The surface this binder covers is an exposed strand with mostly greasy side chains, flanked on one side by loops and on the other by helices that bring charged groups within reach. It belongs to an oxidoreductase from Pseudomonadota, or perhaps to one domain of it. The binder is a miniprotein of 72 residues. No binding is measured here: structures and outcomes alike are computed.

The target's sequence is MSCLPDGGRIINLSLGFATRPAPVAAMYSMAKASINTLTHALALELGPRRITVNAVAPGWTRTDMNAAVRENAQLVQAIEADTAPGRFGEPEDIASVVAFLASEEGRWVTGQVVEASGGHKL

The starting binder's sequence is MDVVKFELDEDGNFLFIWRKRDGKTRIASLNEKVASVTIIFYRDKFLEAIVLTESGSIYVFRRDDDRFRRIQ

The predicted pose of the binder on its target:
């Protein structure tokens, strides 16, 4: 077990959309609920050590894995229509959220599941 | 701040890429589908990534490692 120093950061990144084009809905819901529960419980347990615990749930993000999906214009249009800015995210959009949560500026954010999704299916 | 990224290479291998503040880049790969990654930071430095695969394997990549190490 690694030594997690006081004042550290734990960030869990679920990769369903980033690594799979169509996750199974029931399994996705159960996995998400488990991550939420763990995030909340660990944040409470580790808070006295000034350790923040958060999760990041990306939305549709341009990756090489979904390159074939992105060649289908109808599918791209549907995905973009369901996303508030009307575009896929970029890996940098997700990395910026992780960087904020990892930084000193993120010190008051804990126990949260952050949907970095461009508002997908709000 | 250390920067972390995740990519798939041309062969479908999962790539974990992290860059130190001095610009040096480290890459570690897995040939398995990844379900989640837990990333541990301290004082803007990446310390450790814990990867859970869809097959149930667990891998660790620490700041000074040169590859993922399977622990389950």
């Amino acid at each position: 077990m690694s030594c997690l120093p006081d004042g550290g950061r734990i960030i869990n990144l679920s990769l369903g959309f980033a690594t799979r084009p169509a996750p199974v809905a029931a399994m996705y819901s159960m996995a998400k609920a488990s991550i939420n529960t763990l995030t909340h419980a660990l944040a409470l347990e580790l808070g006295p050590r000034r350790i923040t615990v958060n999760a990041v749930a990306p939305g549709w993000t341009r990756t090489d894995m979904n390159a074939a999906v992105r060649e289908n214009a109808q599918l791209v249009q549907a995905i973009e229509a369901d996303t508030a800015p009307g575009r896929f995210g970029e890996p940098e959009d997700i990395a910026s959220v992780v960087a904020f949560l990892a930084s000193e500026e993120g010190r008051w954010v804990t126990g949260q599941v952050v949907e970095a999704s461009g508002g997908h299916k709000l | 701040m250390d920067v972390v990224k995740f990519e798939l290479d041309e062969d479908g291998n999962f790539l974990f890429i992290w860059r130190k503040r001095d610009g040096k880049t480290r890459i570690a790969s897995l040939n398995e589908k990844v379900a989640s990654v837990t990333i541990i930071f301290y004082r803007d430095k990446f310390l450790e990534a814990i990867v859970l695969t869809e097959s149930g394997s667990i891998y660790v990549f620490r700041r000074d490692d040169d590859r993922f190490r399977r622990i389950q």

In the starting model, the binder lays its strand 4 alongside the target strand that runs from Arg9 to Leu15. Binder residues Ala35, Val37, Ile39 and Phe41 bond backbone to backbone with target residues Leu15, Leu13, Ile11 and Arg9. Around that core, binder Phe6 and Phe14 pack on target Leu13 and Leu15, binder Lys5 forms a salt bridge with target Glu92, and binder Tyr42 rests on target Pro5 and Gly7. That is our first baseline. Each design changes one or two residues of the current baseline, and replaces it only if it is predicted to bind better.

We begin at the rim, in a binder loop, with Glu54→Asn. The modelled interaction is essentially unchanged, and the baseline stays. Glu54 packs on the target's Arg20 and forms a salt bridge with it, while Asn54 makes only slight contact. Asn has no charge to offer Arg20, so this salt bridge probably adds little to the predicted binding.

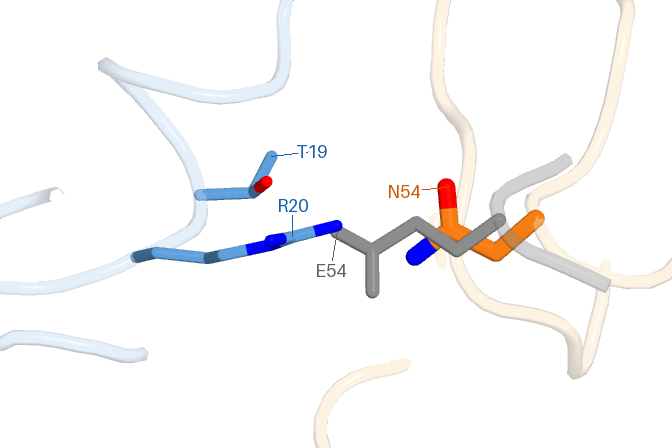
Close-up of Glu54→Asn in the binder, old side chain gray and new one orange, with target residues Thr19 and Arg20 in blue. Dashes in these pictures mark polar contacts in a single prediction; the discussion ignores those that don't recur across predictions.

Now to the middle of strand 4, and the substitution Thr38→Ile. This design is expected to be a stronger binder, and it becomes the baseline. Thr38 hydrogen-bonds to the target's Asn12; Ile38 gives that up and packs against Asn12 instead. Elsewhere, binder Phe6 reaches target Pro58, and the backbones of binder Leu8 and Ala35 gain bonds with target Asp64 and Gly16, though Phe41 loses its packing on Val98. A greasy side chain may simply suit this spot better than a small polar one.

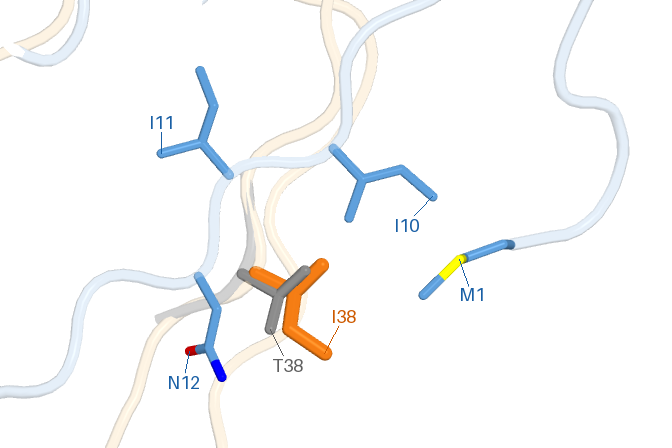
Close-up of Thr38→Ile in the binder, with target residues Met1, Ile10, Ile11 and Asn12.

One residue back along the strand, the substitution is Val37→Phe. The modelled interaction gets much weaker, so the baseline keeps Val37. In the baseline, Val37 bonds backbone to backbone with the target's Leu13. For Phe37 the model gives no placement we can trust, so there are no new contacts to interpret. Phe is much bulkier than Val, and size is a plausible culprit.

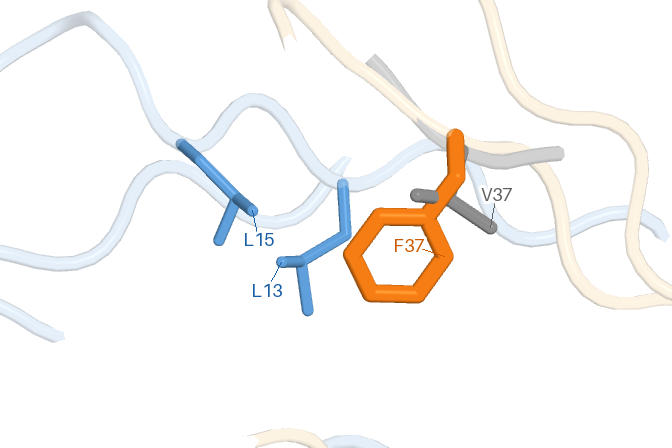
Close-up of Val37→Phe in the binder, with target residues Leu13 and Leu15.

Further along strand 4 comes Ile39→Val. It is expected to be a weaker binder, and Ile39 remains. Both side chains leave the backbone pairing with the target's Ile11 intact. What disappears lies on binder strand 1: Phe6 no longer packs on target Pro58, and Leu8 loses its backbone bond with Asp64. Val is slightly smaller than Ile, so it may fill the space here less well.

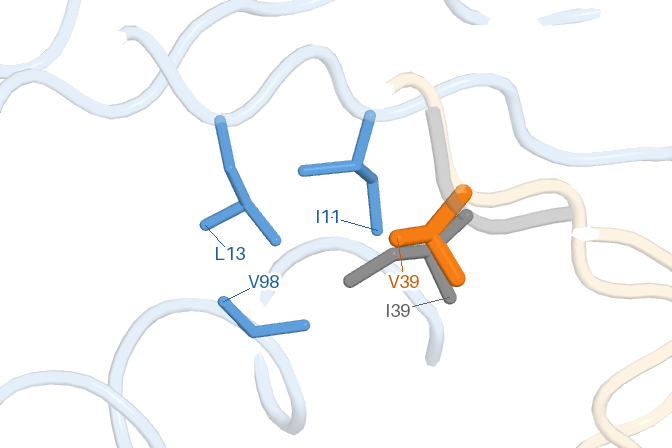
Close-up of Ile39→Val in the binder, with target residues Ile11, Leu13 and Val98.

At the start of the same strand, we try Ala35→Leu. The modelled interaction gets stronger, and Leu35 joins Ile38 in the baseline. Yet the listed contacts are identical: both residues pair through their backbones with the target's Leu15 and Gly16. The contacts therefore don't explain the gain. Leu does offer more greasy surface than Ala, which may help.

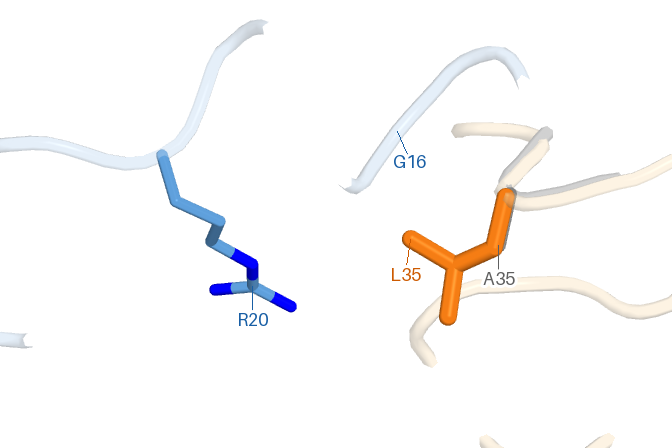
Close-up of Ala35→Leu in the binder, with target residues Gly16 and Arg20.

Back at position 37, the substitution is Val37→Leu. This is expected to be a much weaker binder, and the baseline holds. Curiously, Leu37 keeps the backbone pairing with target Leu13 and even packs on it. Away from the substitution, binder Val4 loses target Val98, and Leu8 loses backbone bonds with Asp64 and Met65. Like Phe, Leu is larger than Val, so the position may have little room to spare.

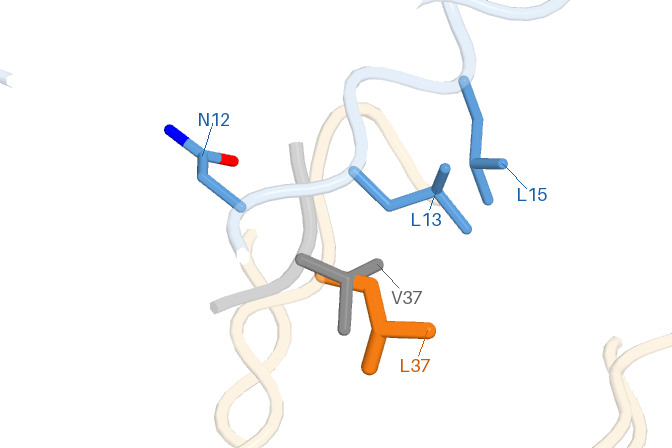
Close-up of Val37→Leu in the binder, with target residues Asn12, Leu13 and Leu15.

Toward the far end of strand 4 and into the loop after it, the pair is Phe41→His/Asp44→Ser. The modelled interaction becomes much weaker, and neither substitution is kept. Phe41 pairs with the backbone of target Arg9 and packs on Arg9 and Ala102, while Asp44 grazes Ala102, Ser103 and Glu104. The new residues have no dependable pose. His is more polar than Phe, which may cost greasy contact, but the pair doesn't tell us which substitution matters.

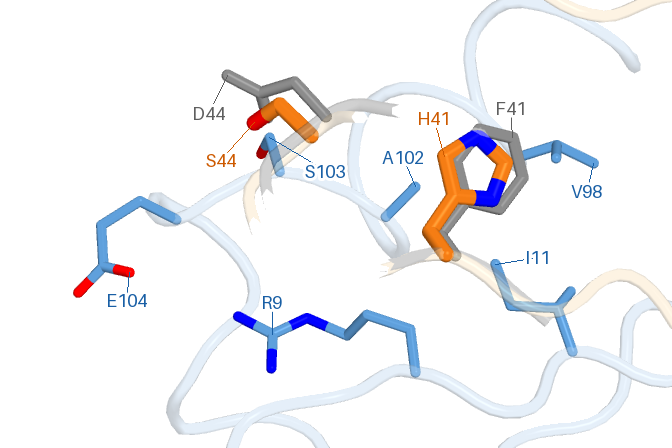
Close-up of Phe41→His/Asp44→Ser in the binder, with target residues Arg9, Ile11, Val98, Ala102, Ser103 and Glu104.

Position 38 now carries Ile, and the substitution is Ile38→His. It is predicted to bind far more weakly, so Ile38 stays. Ile38 packs on the target's Asn12; where His38 would sit, the model cannot say with confidence. Since Ile beats Thr here as well, the pattern suggests that polar side chains are a poor match for this position.

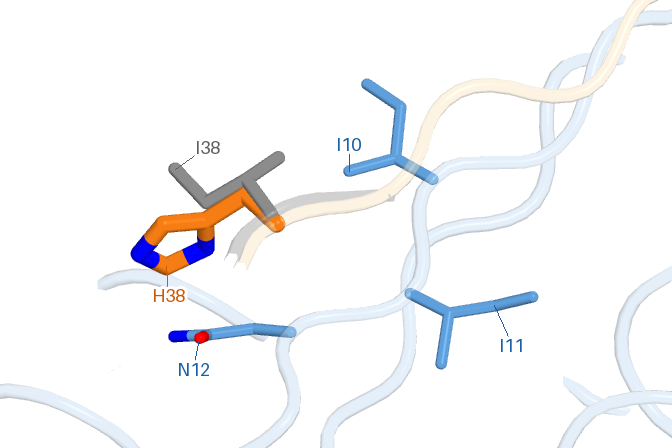
Close-up of Ile38→His in the binder, laid onto the earlier design's pose, with target residues Ile10, Ile11 and Asn12.

Two positions on strand 4 change together in Val37→Leu/Tyr42→His. The result is expected to be a much weaker binder, and the baseline is untouched. His42 still packs on the target's Pro5 and Gly7, and its side chain adds a hydrogen bond to the backbone of Asp6. Leu37 keeps its backbone pairing with Leu13. Ile39 and Phe41 gain packing on Leu13 and Val98, but Val4 loses Val98, Glu7 loses Pro91, and Leu8 loses its backbone bond with Asp64. Leu37 does as badly without His42, so its size may again be the problem.

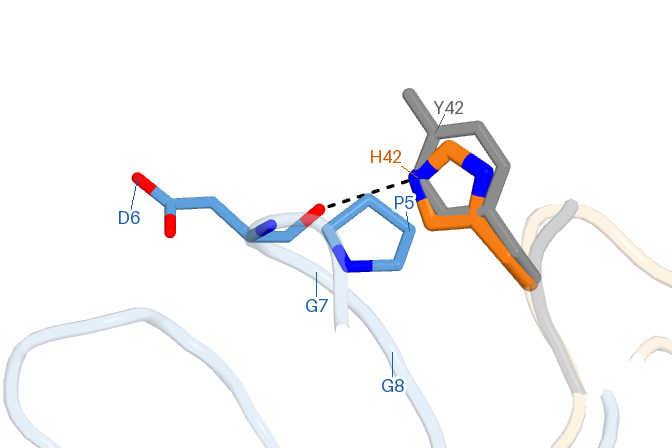
Close-up of Tyr42→His in the binder, with target residues Pro5, Asp6, Gly7 and Gly8.

Strand 1 and strand 4 each take an aromatic in Phe6→Tyr/Ile40→Phe. The modelled interaction gets stronger, and both substitutions enter the baseline. Phe6 packs on target Leu13; Tyr6 covers Leu13 and Leu15. Ile40 makes only slight contact with Leu4 and Arg9, whereas Phe40 packs on Met1, Leu4 and Ile10. Binder Leu47 lets go of Pro5 in exchange. The larger aromatic at 40 may bury more greasy surface, but the two substitutions cannot be credited separately.

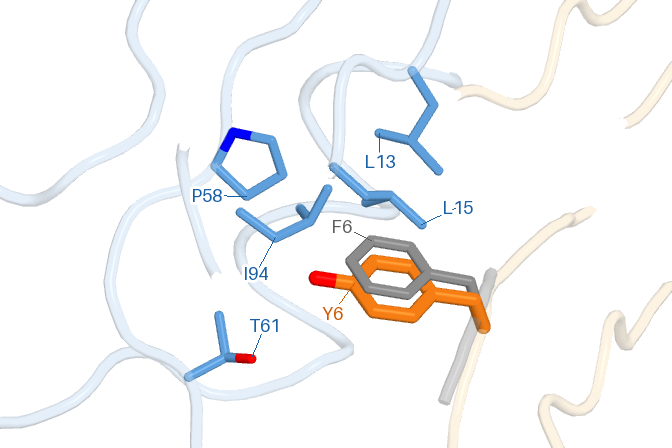
Close-up of Phe6→Tyr in the binder, with target residues Leu13, Leu15, Pro58, Thr61 and Ile94.

Neighbours in mid-strand change in Val37→Phe/Ile38→Thr. This design is expected to bind much more weakly, and the baseline stands. On paper the contacts look generous: Phe37 keeps its backbone pairing with target Leu13, adds a backbone hydrogen bond to Asn12, and packs on Leu13 and Leu15. Thr38 packs on Asn12 and hydrogen-bonds to it, and Glu48 gains Ser2. Against that, Val4 loses Val98 and Ser36 loses its hydrogen bond to Asn12. Those losses hardly account for so large a drop; the bulk of Phe37 may contribute, as it may when Phe is tried there alone.

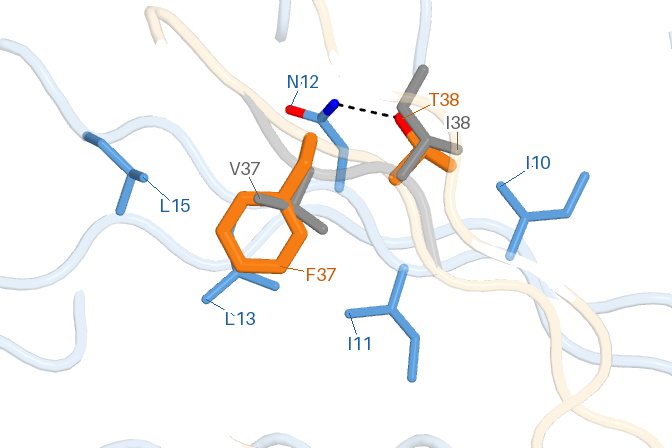
Close-up of Val37→Phe/Ile38→Thr in the binder, with target residues Ile10, Ile11, Asn12, Leu13 and Leu15.

Around the target's Leu15, the pair is Phe14→Met/Val34→Tyr. The modelled interaction gets much weaker, so Phe14 and Val34 remain. Both of them pack on Leu15. Tyr34 still does, but Met14 holds no steady contact with the target. Met1 also loses Ser103, Val4 loses Val98, and Leu35 loses its backbone bond with Leu15, while Glu7 sits near the like-charged Asp64. The loss of an aromatic at 14 may matter, though the pair leaves that open.

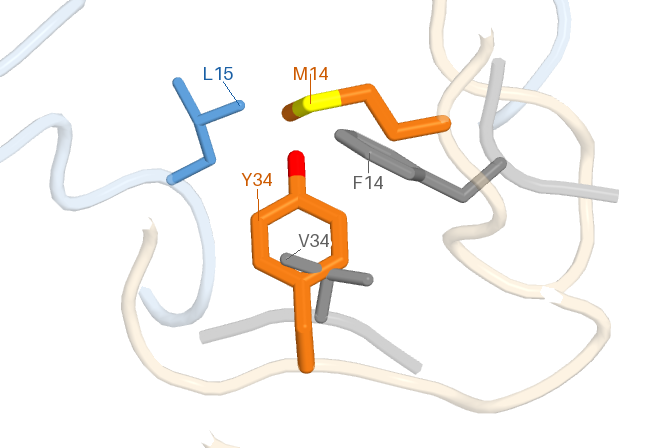
Close-up of Phe14→Met/Val34→Tyr in the binder, with target residue Leu15.

Two of the strand-pairing positions change in Val37→Leu/Ile39→Trp. It is predicted to be a far weaker binder, and the baseline is kept. Val37 and Ile39 pair through their backbones with target Leu13 and Ile11; neither replacement settles into a reliable position. Both new side chains are larger than the old, so crowding is a reasonable guess, with the blame undivided.

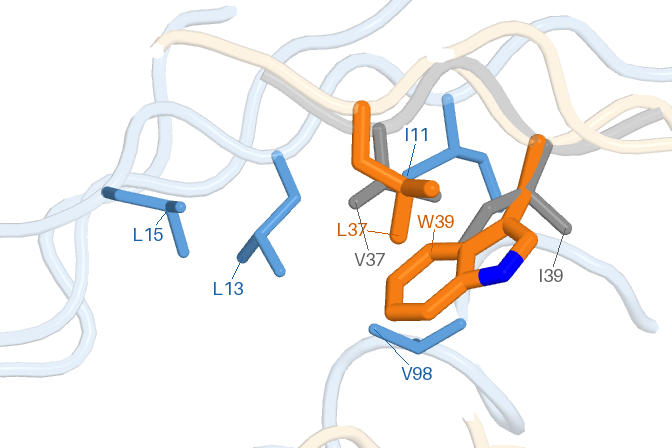
Close-up of Val37→Leu/Ile39→Trp in the binder, with target residues Ile11, Leu13, Leu15 and Val98.

On binder strand 1, facing a target helix, we have Lys5→Tyr/Glu7→Ala. This is expected to be a weaker binder, and the baseline does not move. Lys5 forms a salt bridge with the target's Glu92; Tyr5 packs on Ala95 instead. Glu7 touches Pro91 lightly, and Ala7 finds nothing steady. Val4 also loses Val98. Tyr carries no positive charge to answer Glu92, which may explain part of the loss.

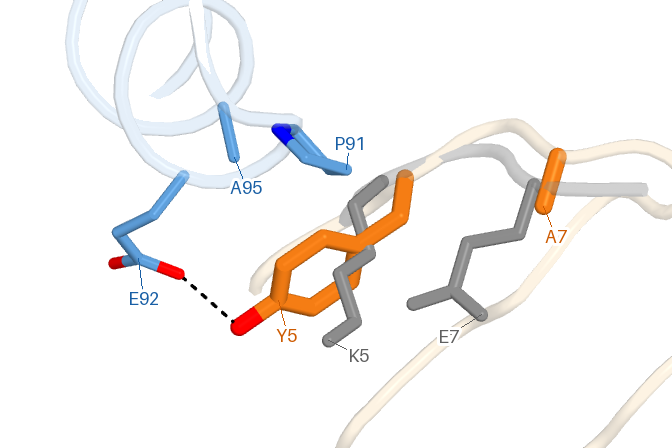
Close-up of Lys5→Tyr/Glu7→Ala in the binder, with target residues Pro91, Glu92 and Ala95.

Two greasy residues trade for two others in Leu8→Ile/Ile38→Val. The modelled interaction stays about level, so the baseline stays too. Ile8 keeps Leu8's packing on target Met65 and adds backbone bonds with Asp64 and Met65. Val38 packs on Asn12, which Ile38 only brushes in this baseline. Glu7 gains contact with Thr63 and a backbone hydrogen bond from Asp64, but now has that like charge close by, and Met1 loses Ala99. Both positions remain greasy, which fits the small effect.

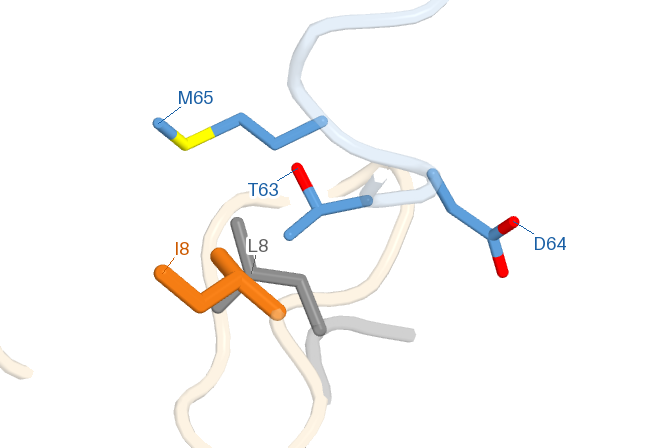
Close-up of Leu8→Ile in the binder, with target residues Thr63, Asp64 and Met65.

At opposite edges of the interface, the pair is Val3→Arg/Tyr42→His. It is expected to be a stronger binder, and Arg3 and His42 join the baseline. Val3 has no steady contact, while Arg3 forms a salt bridge with the target's Glu92 and hydrogen-bonds to Ser96. His42 keeps Pro5, gives up Gly7, and hydrogen-bonds through its side chain to the backbone of Asp6. Leu8 gains a backbone hydrogen bond to Thr63, and Glu10 a salt bridge with Arg70; packing is lost from Val4 on Val98, Leu8 on Met65 and Phe41 on Ile11. Arg's charge complements Glu92, a likely help, but the gain belongs to the pair.

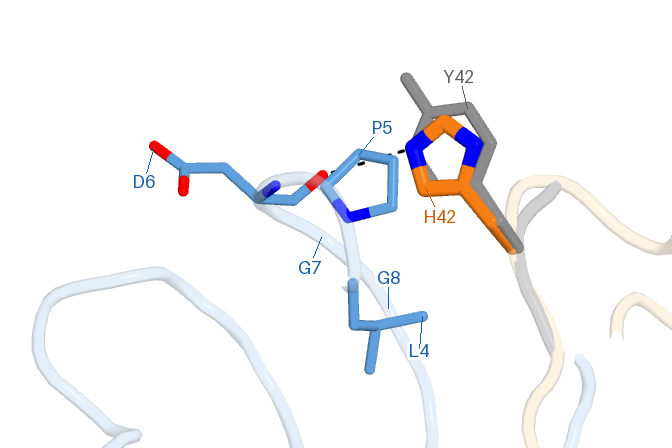
Close-up of Tyr42→His in the binder, with target residues Leu4, Pro5, Asp6, Gly7 and Gly8.

Two charges disappear in Glu7→Gln/Lys33→Met. The predicted binding barely shifts, and the baseline is retained. Gln7 packs on the target's Pro91 just as Glu7 does. Lys33 only skims Arg20, and Met33 makes no lasting contact. Glu10 loses its salt bridge with Arg70. Perhaps neither removed charge contributes much, although opposing effects could also cancel.

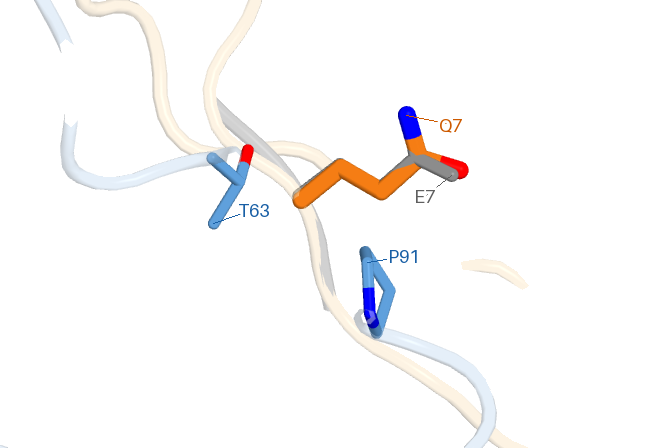
Close-up of Glu7→Gln in the binder, with target residues Thr63 and Pro91.

Strand 1 and strand 4 change together in Val4→Leu/Ile39→Trp. The modelled interaction gets much weaker, and the baseline survives. Val4 lightly touches target Ala95 and Val98; Ile39 pairs with the backbone of Ile11 and packs on Leu13. Neither Leu4 nor Trp39 has a trustworthy placement. Trp is far larger than Ile and may not fit, but Leu4 could share the cost.

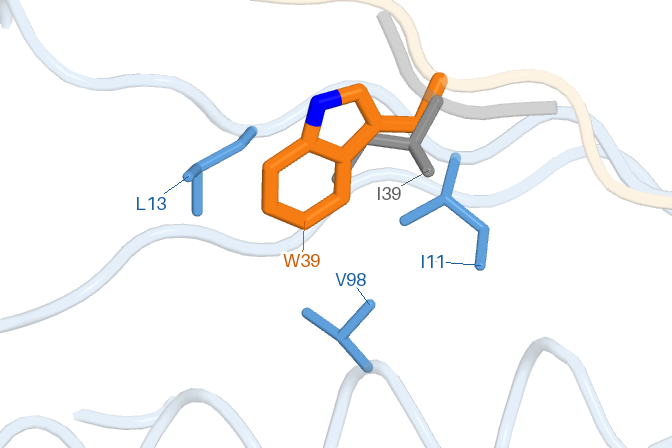
Close-up of Ile39→Trp in the binder, with target residues Ile11, Leu13 and Val98.

The same two strands are involved in Val4→Ile/Ser36→Val. This is expected to be a weaker binder, and the baseline is unchanged. Ile4 touches Ala95 and Val98 as lightly as Val4 does. Ser36 hydrogen-bonds to the target's Asn12, whereas Val36 packs on the target's Ile35. Tyr6, Glu7 and Phe41 gain packing on Pro58, Thr63 and Ile11, but Leu8 loses its backbone bond to Thr63 and Glu10 its salt bridge with Arg70. Val's side chain cannot hydrogen-bond, a possible reason for the drop.

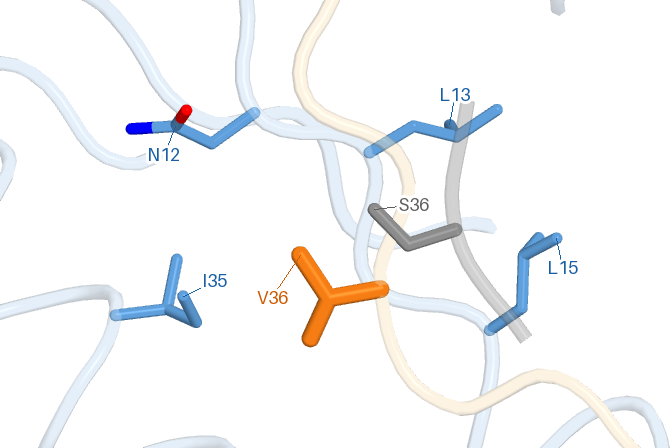
Close-up of Ser36→Val in the binder, with target residues Asn12, Leu13, Leu15 and Ile35.

So the overall best is the baseline carrying Val3→Arg, Phe6→Tyr, Ala35→Leu, Thr38→Ile, Ile40→Phe and Tyr42→His. It is predicted to bind far more strongly than the starting design, and its modelled interface is a confident one.

The final binder's sequence is MDRVKYELDEDGNFLFIWRKRDGKTRIASLNEKVLSVIIFFHRDKFLEAIVLTESGSIYVFRRDDDRFRRIQ

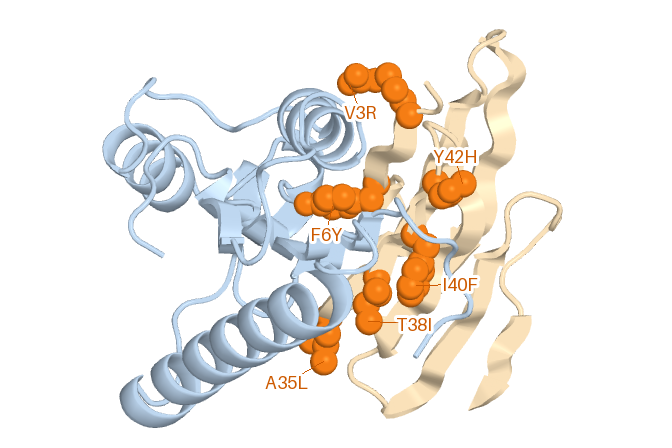
The whole final complex, target in pale blue and binder in pale orange, with the side chains that differ from the start as orange spheres.

What, then, does this target want from a binder? Above all, the predictions favor a strand laid along Arg9 to Leu15, with binder positions 35, 37, 39 and 41 pairing through their backbones. Side chains on that strand still matter. Position 37 favors compact Val: every design with Leu or Phe there is predicted to be far weaker, even when the pairing survives. Position 39 favors Ile; Val is weaker, and Trp appears only in much weaker pairs. Position 38 favors a greasy side chain such as Ile, with Val apparently tolerable and His best avoided. Position 35 favors Leu over Ala.

Other lessons carry more doubt, because substitutions came together. Tyr6 with Phe40 is favored, as is Arg3 with His42, though His42 does not rescue Leu37. Near the target's Glu92, positive charge at positions 3 and 5 looks sensible. Ser36, facing Asn12, seems worth keeping polar, and Phe14 and Phe41 worth keeping aromatic. At the rim, position 54 can lose its charge at little predicted cost, and positions 7 and 33 may be similarly forgiving. The broad advice is to protect the strand pairing, fit greasy side chains to the room available, and put charge where the target offers its opposite.